The starting design is a 70-residue minibinder that rests two helices against a thermonuclease from Bacteroidota. All structures and binding effects described here are predicted by computation, and none is measured in a laboratory.

Target sequence: MIYKTFLLFLFPIIIFSQNKSYKVIGVKDGDTVEILMDGKPQTVRLSNIDCPEKKQPFGNNAKQFASDLCFGKKIKLSTGWKKDRNKRLLAEIILSNGKNLNKELVKNGFAWHYKKYSKDNSYDDLEKYARKLKLGLWIDKSPTAPWEWRKSRKKSSKQTLSTIAKSK

Starting binder sequence: DEEEEDEGLADKLQGILQLAMRKVFRKKNPKATDEDLEKLNQFQGKLFSNPKFRKFLKKIVKAIKKAKKQ

Predicted complex (target, then binder):
């Protein structure tokens, strides 16, 4: 009696956990996509990685790579996803063929392992692979990381404002 | 300068080519395995590291710029 009741309670939980998938309805850039979740658009920020910015070299290529793999298709999210302060889901995207989109971006030279916010060392091996093969952004011997690119834009804007204020 | 601009344009062209080769390969080989895609990546790595290929990309960049000047 007890064992039959216990098995019935476990069975629905396992089925729900394994079957949830979502259609990708937009790709904003290489590490940011939009899915249809419960009838509403939901932004997903790909965890563990950082893609070049839109105006940065290889930014449009990263966006296109992500789009080719996931746009208009159903995907699954990694377990344990969270929302950030901007209401984005922080997750890995699992494609219908079982591949991890976040990892595919790094392996093919379209994203960096974002070590500041990621403890998953498997991304280091994928980045080494892309660097060794000079894939994507790794054709440049000294590419600028997206987090460094963002800092340089912020510093330049501050200097421009200071110069304008001084000239007035 | 013109040399730095040509290097940047060649990088952009290489990125386009990498994606295009992958897209064509998948279209012609819809049953491609992970091993097949790995072979494509290895081929692309050898190609992109070849100095003669890099010179070829720069020739294409210069030809495009000349055609746009009229």
């Amino acid at each position: 009696m007890i064992y039959k009741t216990f098995l019935l309670f476990l069975f629905p939980i396992i089925i729900f956990s394994q079957n949830k998938s979502y259609k990708v309805i937009g790709v904003k850039d290489g590490d940011t996509v939009e899915i249809l979740m419960d009838g509403k658009p939901q932004t997903v920020r790909l965890s563990n990685i950082d893609c070049p910015e839109k105006k940065q070299p290889f930014g449009n290529n990263a966006k296109q790579f992500a789009s080719d793999l996931c746009f208009g298709k159903k995907i699954k999210l990694s377990t344990g996803w969270k929302k950030d302060r901007n209401k984005r889901l922080l997750a890995e995207i699992i494609l219908s063929n079982g591949k991890n989109l976040n990892k595919e971006l790094v392996k093919n030279g379209f994203a960096w392992h974002y070590k500041k916010y990621s403890k998953d060392n498997s991304y280091d091996d994928l980045e080494k692979y892309a660097r060794k093969l000079k894939l994507g952004l790794w054709i440049d011997k000294s590419p600028t990381a997206p987090w460094e690119w963002r800092k340089s834009r912020k510093k330049s804007s501050k200097q421009t404002l200071s110069t304008i204020a001084k000239s007035k | 300068d013109e040399e730095e601009e040509d290097e940047g344009l060649a990088d952009k062209l290489q990125g386009i080519l990498q994606l295009a080769m992958r897209k064509v390969f998948r279209k012609k080989n819809p049953k491609a395995t992970d091993e097949d895609l790995e072979k494509l990546n290895q081929f692309q790595g050898k190609l992109f590291s070849n100095p003669k290929f890099r010179k070829f990309l720069k020739k294409i960049v210069k030809a495009i710029k000349k055609a746009k000047k009229q």

On binder helix 1, L19 lies against target F65 and F110, Q18 hydrogen-bonds to the target backbone, and R22 and K23 pair with target E104 and D68. On helix 2, binder E38 and N41 meet target Y129. Each round mutates the reference, meaning the best binder so far.

Problem: In round 1, what does Q14M+Q18I do? Binder Q14 rests on target I139, while binder Q18 touches target F110 and hydrogen-bonds to the backbone of target N108 and G136.

Solution: The pair is expected to reduce affinity greatly, and no reliable bound arrangement emerges. Isoleucine's side chain cannot make glutamine's hydrogen bonds, a plausible cause, though neither mutation is tested alone.

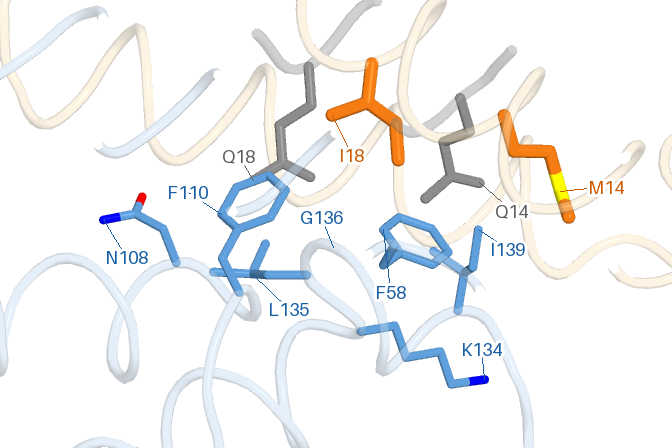
Q18I and Q14M near target N108, F110, G136 and I139, with old side chains gray, new ones orange and target residues blue. Dashes in these pictures mark polar contacts in a single prediction; the text follows the consensus of the predictions, so the two can differ.

Problem: How does Q18L+N41Y fare in round 2? Binder Q18 bonds to the target backbone, and binder N41 hydrogen-bonds to target Y129 while touching L135.

Solution: It underperforms severely in silico, and the binder cannot be placed with confidence. Lost hydrogen bonds or crowding by the tyrosine could be responsible.

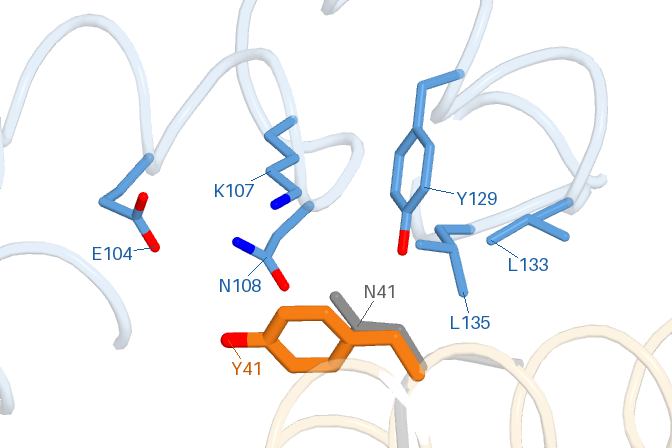
N41Y, overlaid on the earlier design's pose, near target Y129 and L135.

Problem: What follows from K12Q+E38D in round 3? Binder K12 grazes target N61, and binder E38 forms a salt bridge with target K107 and a hydrogen bond with Y129.

Solution: This variant outperforms the start in silico and becomes the reference. Binder Q12 gains a backbone hydrogen bond with target N61, binder D38 keeps the glutamate's contacts, and binder K23 settles against target D68. The added contacts may explain the gain, but neither mutation can take sole credit.

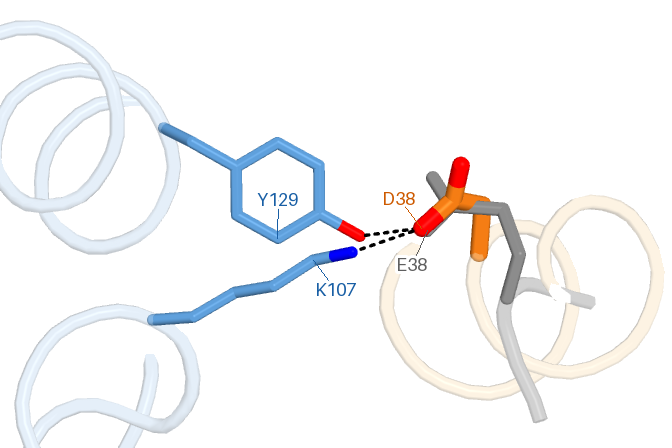
E38D beside target K107 and Y129.

Problem: Round 4 tries R22V+N41V. Binder R22 pairs with target E104 and hydrogen-bonds to N108, while binder N41 bonds to target Y129. What happens?

Solution: Predicted affinity drops sharply, with no dependable model of the complex. Valine offers neither charge nor side-chain hydrogen bonds, so both helices probably lose polar anchors.

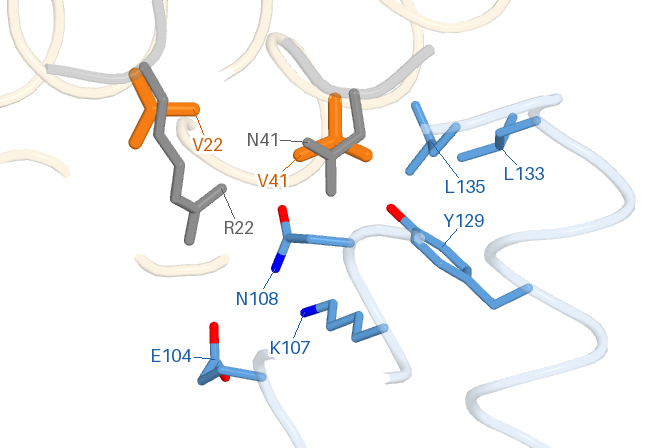
N41V and R22V near target E104, N108 and Y129.

Problem: Binder L19 nestles against target Q64, F65 and F110. What does L19Y do in round 5?

Solution: It is expected to reduce affinity greatly. The tyrosine keeps target Q64 and hydrogen-bonds to D68, but leaves both phenylalanines. Its large, polar-tipped ring seems a poor fit for this hydrophobic patch.

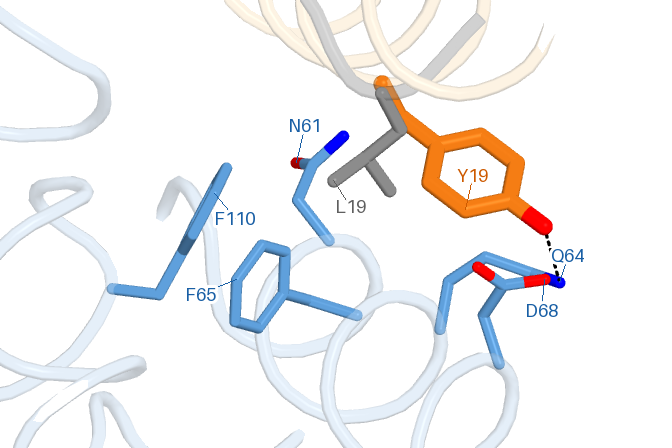
L19Y among target Q64, F65, D68 and F110.

Problem: In round 6, what comes of N41V alone? The binder's asparagine lies against target Y129 and L135, hydrogen-bonding to the former.

Solution: The variant underperforms by a wide margin in silico. Valine touches both residues but lacks the hydrogen bond. Binder R22 and D38 also lose their hydrogen bonds to target N108 and Y129, and binder Q42 leaves target L133, suggesting that the asparagine helps align its neighbours.

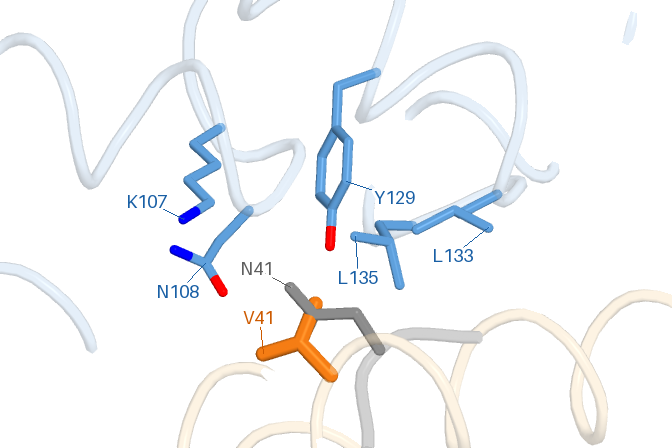
N41V near target N108, Y129, L133 and L135.

Problem: What about K23E+D38L in round 7? Binder K23 forms a salt bridge with target D68, and binder D38 engages target K107 and Y129.

Solution: A large loss of affinity is predicted, and no trustworthy placement is found. Glutamate would face another acid and leucine cannot pair with lysine, so either mutation could contribute.

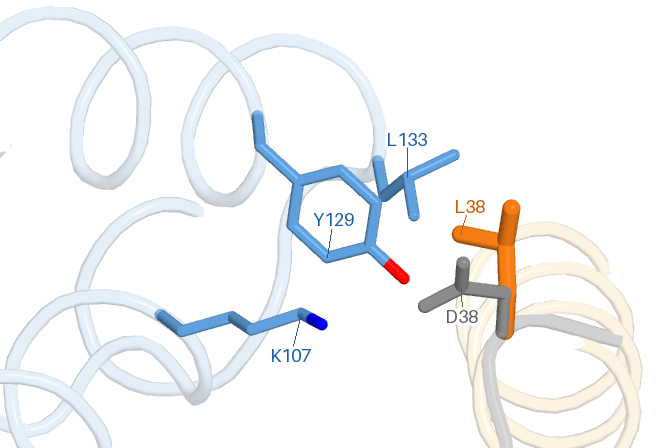
D38L, overlaid on the earlier design's pose, near target K107 and Y129.

Problem: Round 8 brings D11N+L19I. Binder D11 touches target F58, and binder L19 touches target Q64, F65 and F110. How does it compare?

Solution: The pair is expected to enhance affinity and joins K12Q+E38D in the reference. Binder N11 adds target I139 to its contacts, while binder I19 keeps the hydrophobic patch and adds target N61. Closer packing may help, as may removing a negative charge near target D140, but the two effects are not separated.

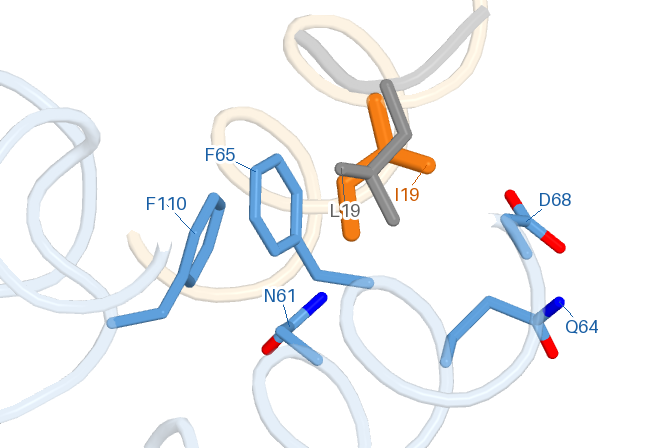
L19I among target N61, Q64, F65 and F110.

Problem: Binder G8 has no lasting contact with the target. What does G8L do in round 9?

Solution: Predicted affinity is about unchanged, so the reference stays. The leucine reaches target P57, while binder K23 loses its packing against target D68. The new contact may be worth little, or be offset by that loss.

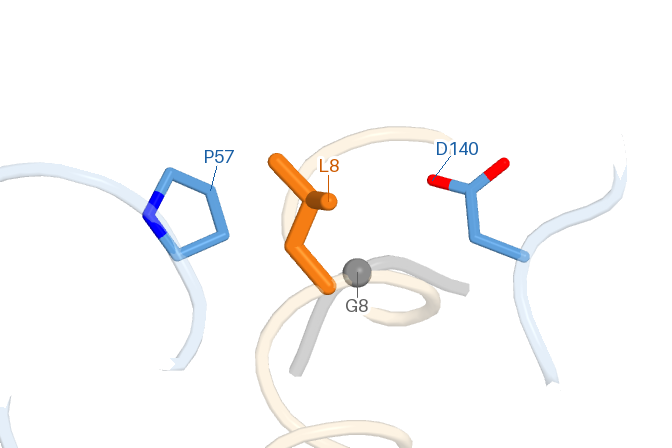
G8L near target P57 and D140.

Problem: How does A10V+Q14A fare in round 10? Binder A10 makes no consistent target contact, and binder Q14 leans on target I139.

Solution: It underperforms the reference in silico. Binder V10 finds no partner, and A14 only brushes target I139. Binder Q18 loses its bond to the target N108 backbone and its packing with F110 and L135, which may account for the decline.

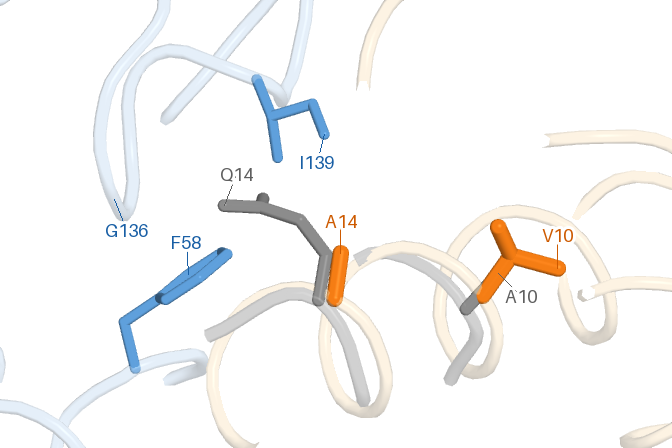
Q14A and A10V with target F58, G136 and I139.

Problem: Binder I19 contacts target N61, Q64, F65 and F110. What is the effect of I19V in round 11?

Solution: The two perform about equally in silico, and the reference keeps isoleucine. Valine gives up target N61 but holds the rest, and binder R22 now touches target F65. A compact aliphatic group against the phenylalanines appears sufficient.

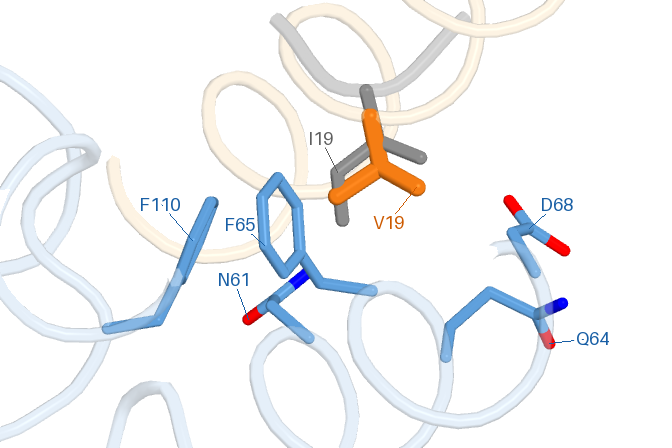
I19V among target N61, Q64, F65 and F110.

Problem: Round 12 tests G15F+S49T. Binder G15 skims target F58, N61 and F110, and binder S49 skims target K134 and I139. What results?

Solution: The pair is expected to reduce affinity steeply, even though binder F15 packs against target F58, N61, F110 and G136, and binder T49 against target K134. Binder K23 loses packing with target D68, and binder R26 approaches the like-charged target K73. The ring may wedge the helix out of position, although the threonine could also matter.

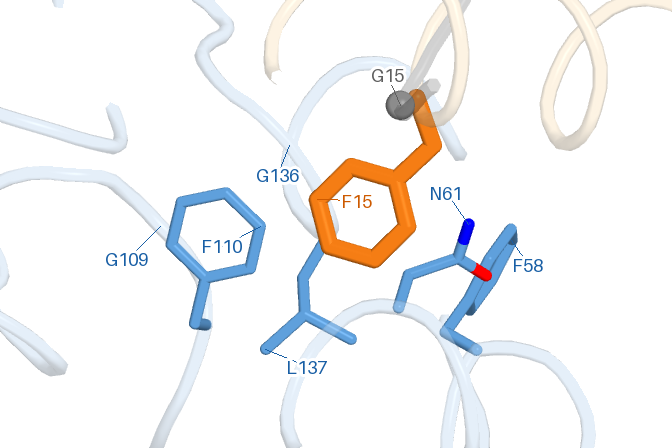
G15F near target F58, N61, F110 and G136.

Problem: What does Q18F+R22M do in round 13? Binder Q18 bonds to the backbone of target N108 and G136, and binder R22 engages target E104 and N108.

Solution: In silico, it underperforms heavily. Binder F18 lies on target N108 and F110 without those bonds, and binder M22 hardly reaches target N108. Binder N41 trades packing with target Y129 for a hydrogen bond to N108, and binder R26 meets target L69. These contacts apparently cannot replace the lost hydrogen bonds and salt bridge.

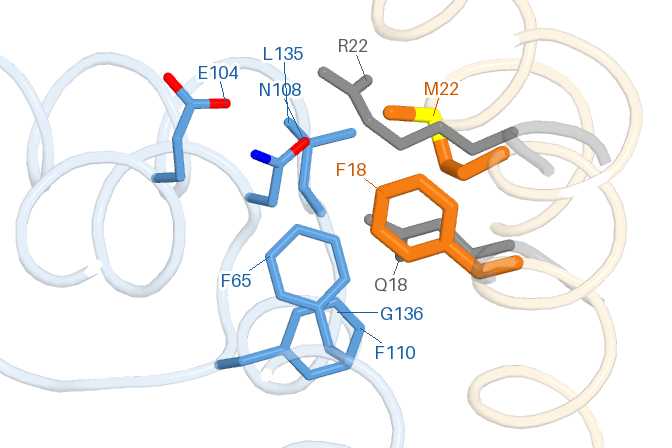
Q18F and R22M near target E104, N108, F110 and G136.

Problem: Binder N11 sits against target F58 and I139, and binder D38 bonds to target K107 and Y129. How does N11R+D38L do in round 14?

Solution: Much weaker binding is predicted. Binder R11 gains a salt bridge with target D140, but binder L38 merely rests on target Y129, and binder Q18, R22 and N41 also shed contacts. Losing the aspartate's polar bonds is a plausible cause, consistent with round 7, though neither round isolates it.

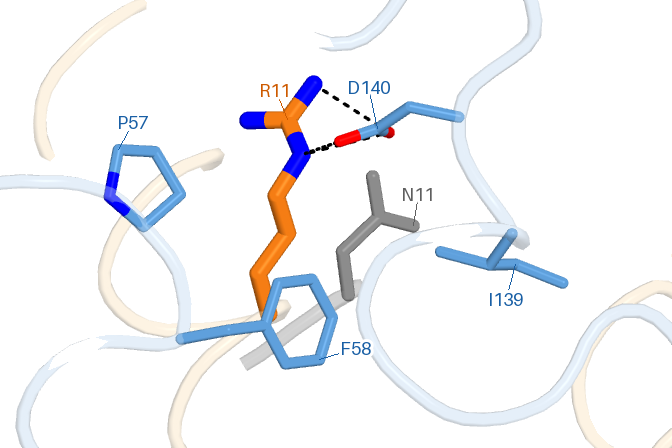
N11R near target F58, I139 and D140.

Problem: In round 15, what comes of Q14A+L37K? Binder Q14 contacts target I139, and binder L37 just reaches target K99.

Solution: The combination is expected to reduce affinity greatly. Binder K37 puts a positive charge beside target K99, and binder A14 scarcely meets target I139. Binder Q18 loses the same contacts as in round 10, while R22 gains packing with target N108. Repulsion and the loosened glutamine may both contribute.

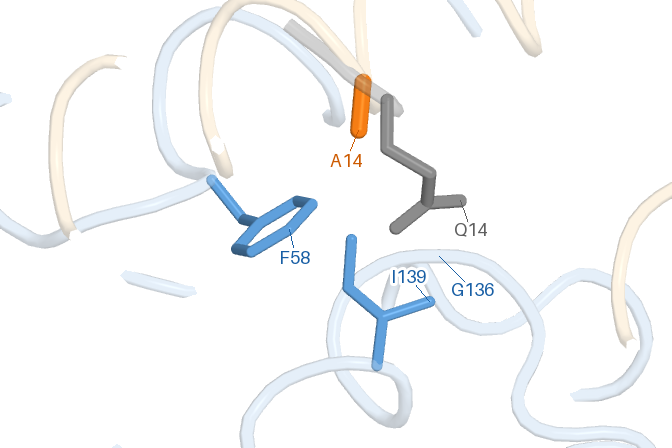
Q14A with target F58, G136 and I139.

Problem: Round 16 applies N41V to the current reference, where binder N41 still bonds to target Y129 and touches L135. What happens in this setting?

Solution: Once again it underperforms severely in silico. Valine preserves the packing without the hydrogen bond, and binder R22 again loses its bond to target N108. The asparagine's polar amide seems to be what matters.

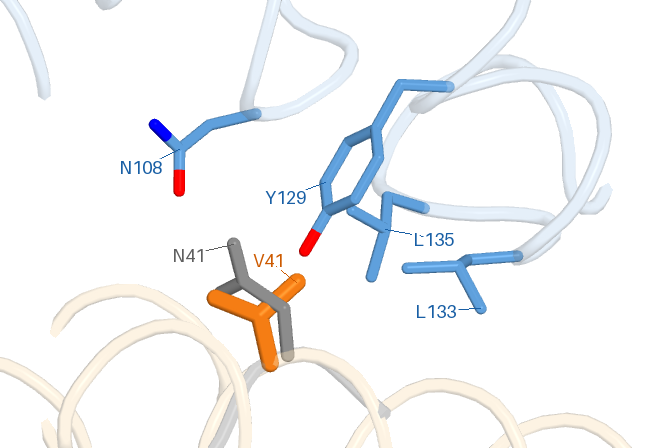
N41V beside target N108, Y129 and L135.

Problem: Binder Q14 rests against target I139. What does Q14A alone do in round 17?

Solution: It outperforms the reference in silico and is carried forward. Binder A14 has no steady partner, and N41 loses packing with target Y129, but binder Q12 now lies against target P57 and F58 and hydrogen-bonds to the latter's backbone. Small, helix-favoring alanine may let helix 1 settle better. Binder Q18 keeps its contacts, which suggests that the losses in rounds 10 and 15 depend on the accompanying mutations.

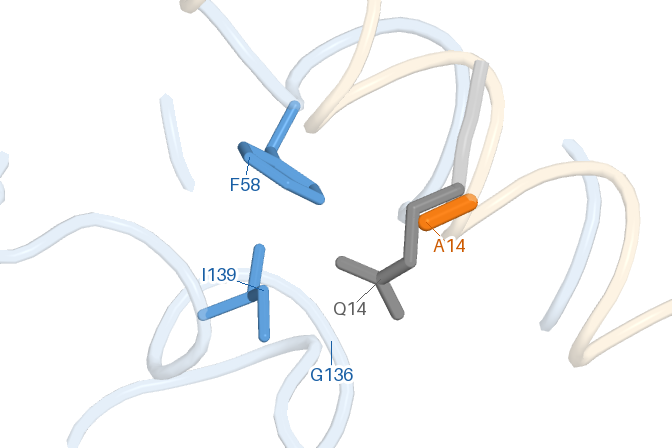
Q14A near target F58, G136 and I139.

The best design overall carries D11N+K12Q+Q14A+L19I+E38D. It far outperforms the start in silico, and its interface is predicted with confidence.

Final binder sequence: DEEEEDEGLANQLAGILQIAMRKVFRKKNPKATDEDLDKLNQFQGKLFSNPKFRKFLKKIVKAIKKAKKQ

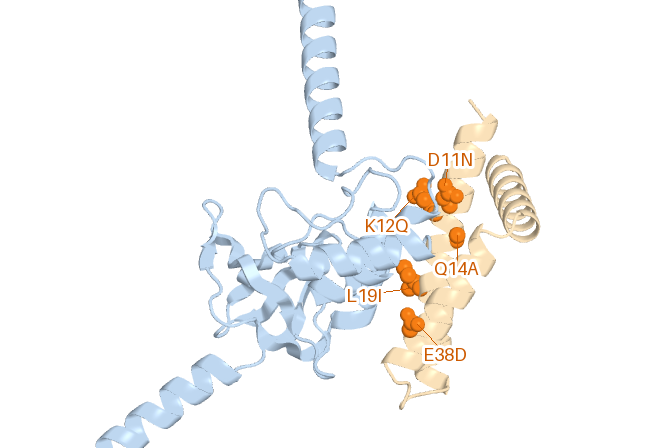
The whole final complex, with the target pale blue, the binder pale orange and the side chains that differ from the start as orange spheres.

Against this target, the predictions favor a compact hydrophobic contact supported by well-placed polar groups. Binder position 19 suits isoleucine or valine against target F65 and F110. The clearest polar preference is binder N41, which hydrogen-bonds to target Y129. Paired mutations also support keeping binder Q18 for the target backbone at N108 and G136, binder R22 and K23 for target E104 and D68, and an acid at binder position 38 near target K107 and Y129. Binder D34 and Q42 contact target K99 and L133 but are never varied.

Near target F58, the favored binder has neutral amides at positions 11 and 12 and alanine at 14. The predictions argue against replacing the polar anchors with hydrophobic residues and against tyrosine at binder position 19. More tentatively, they disfavor a bulky ring at binder position 15 and like charges facing target D68 or K99.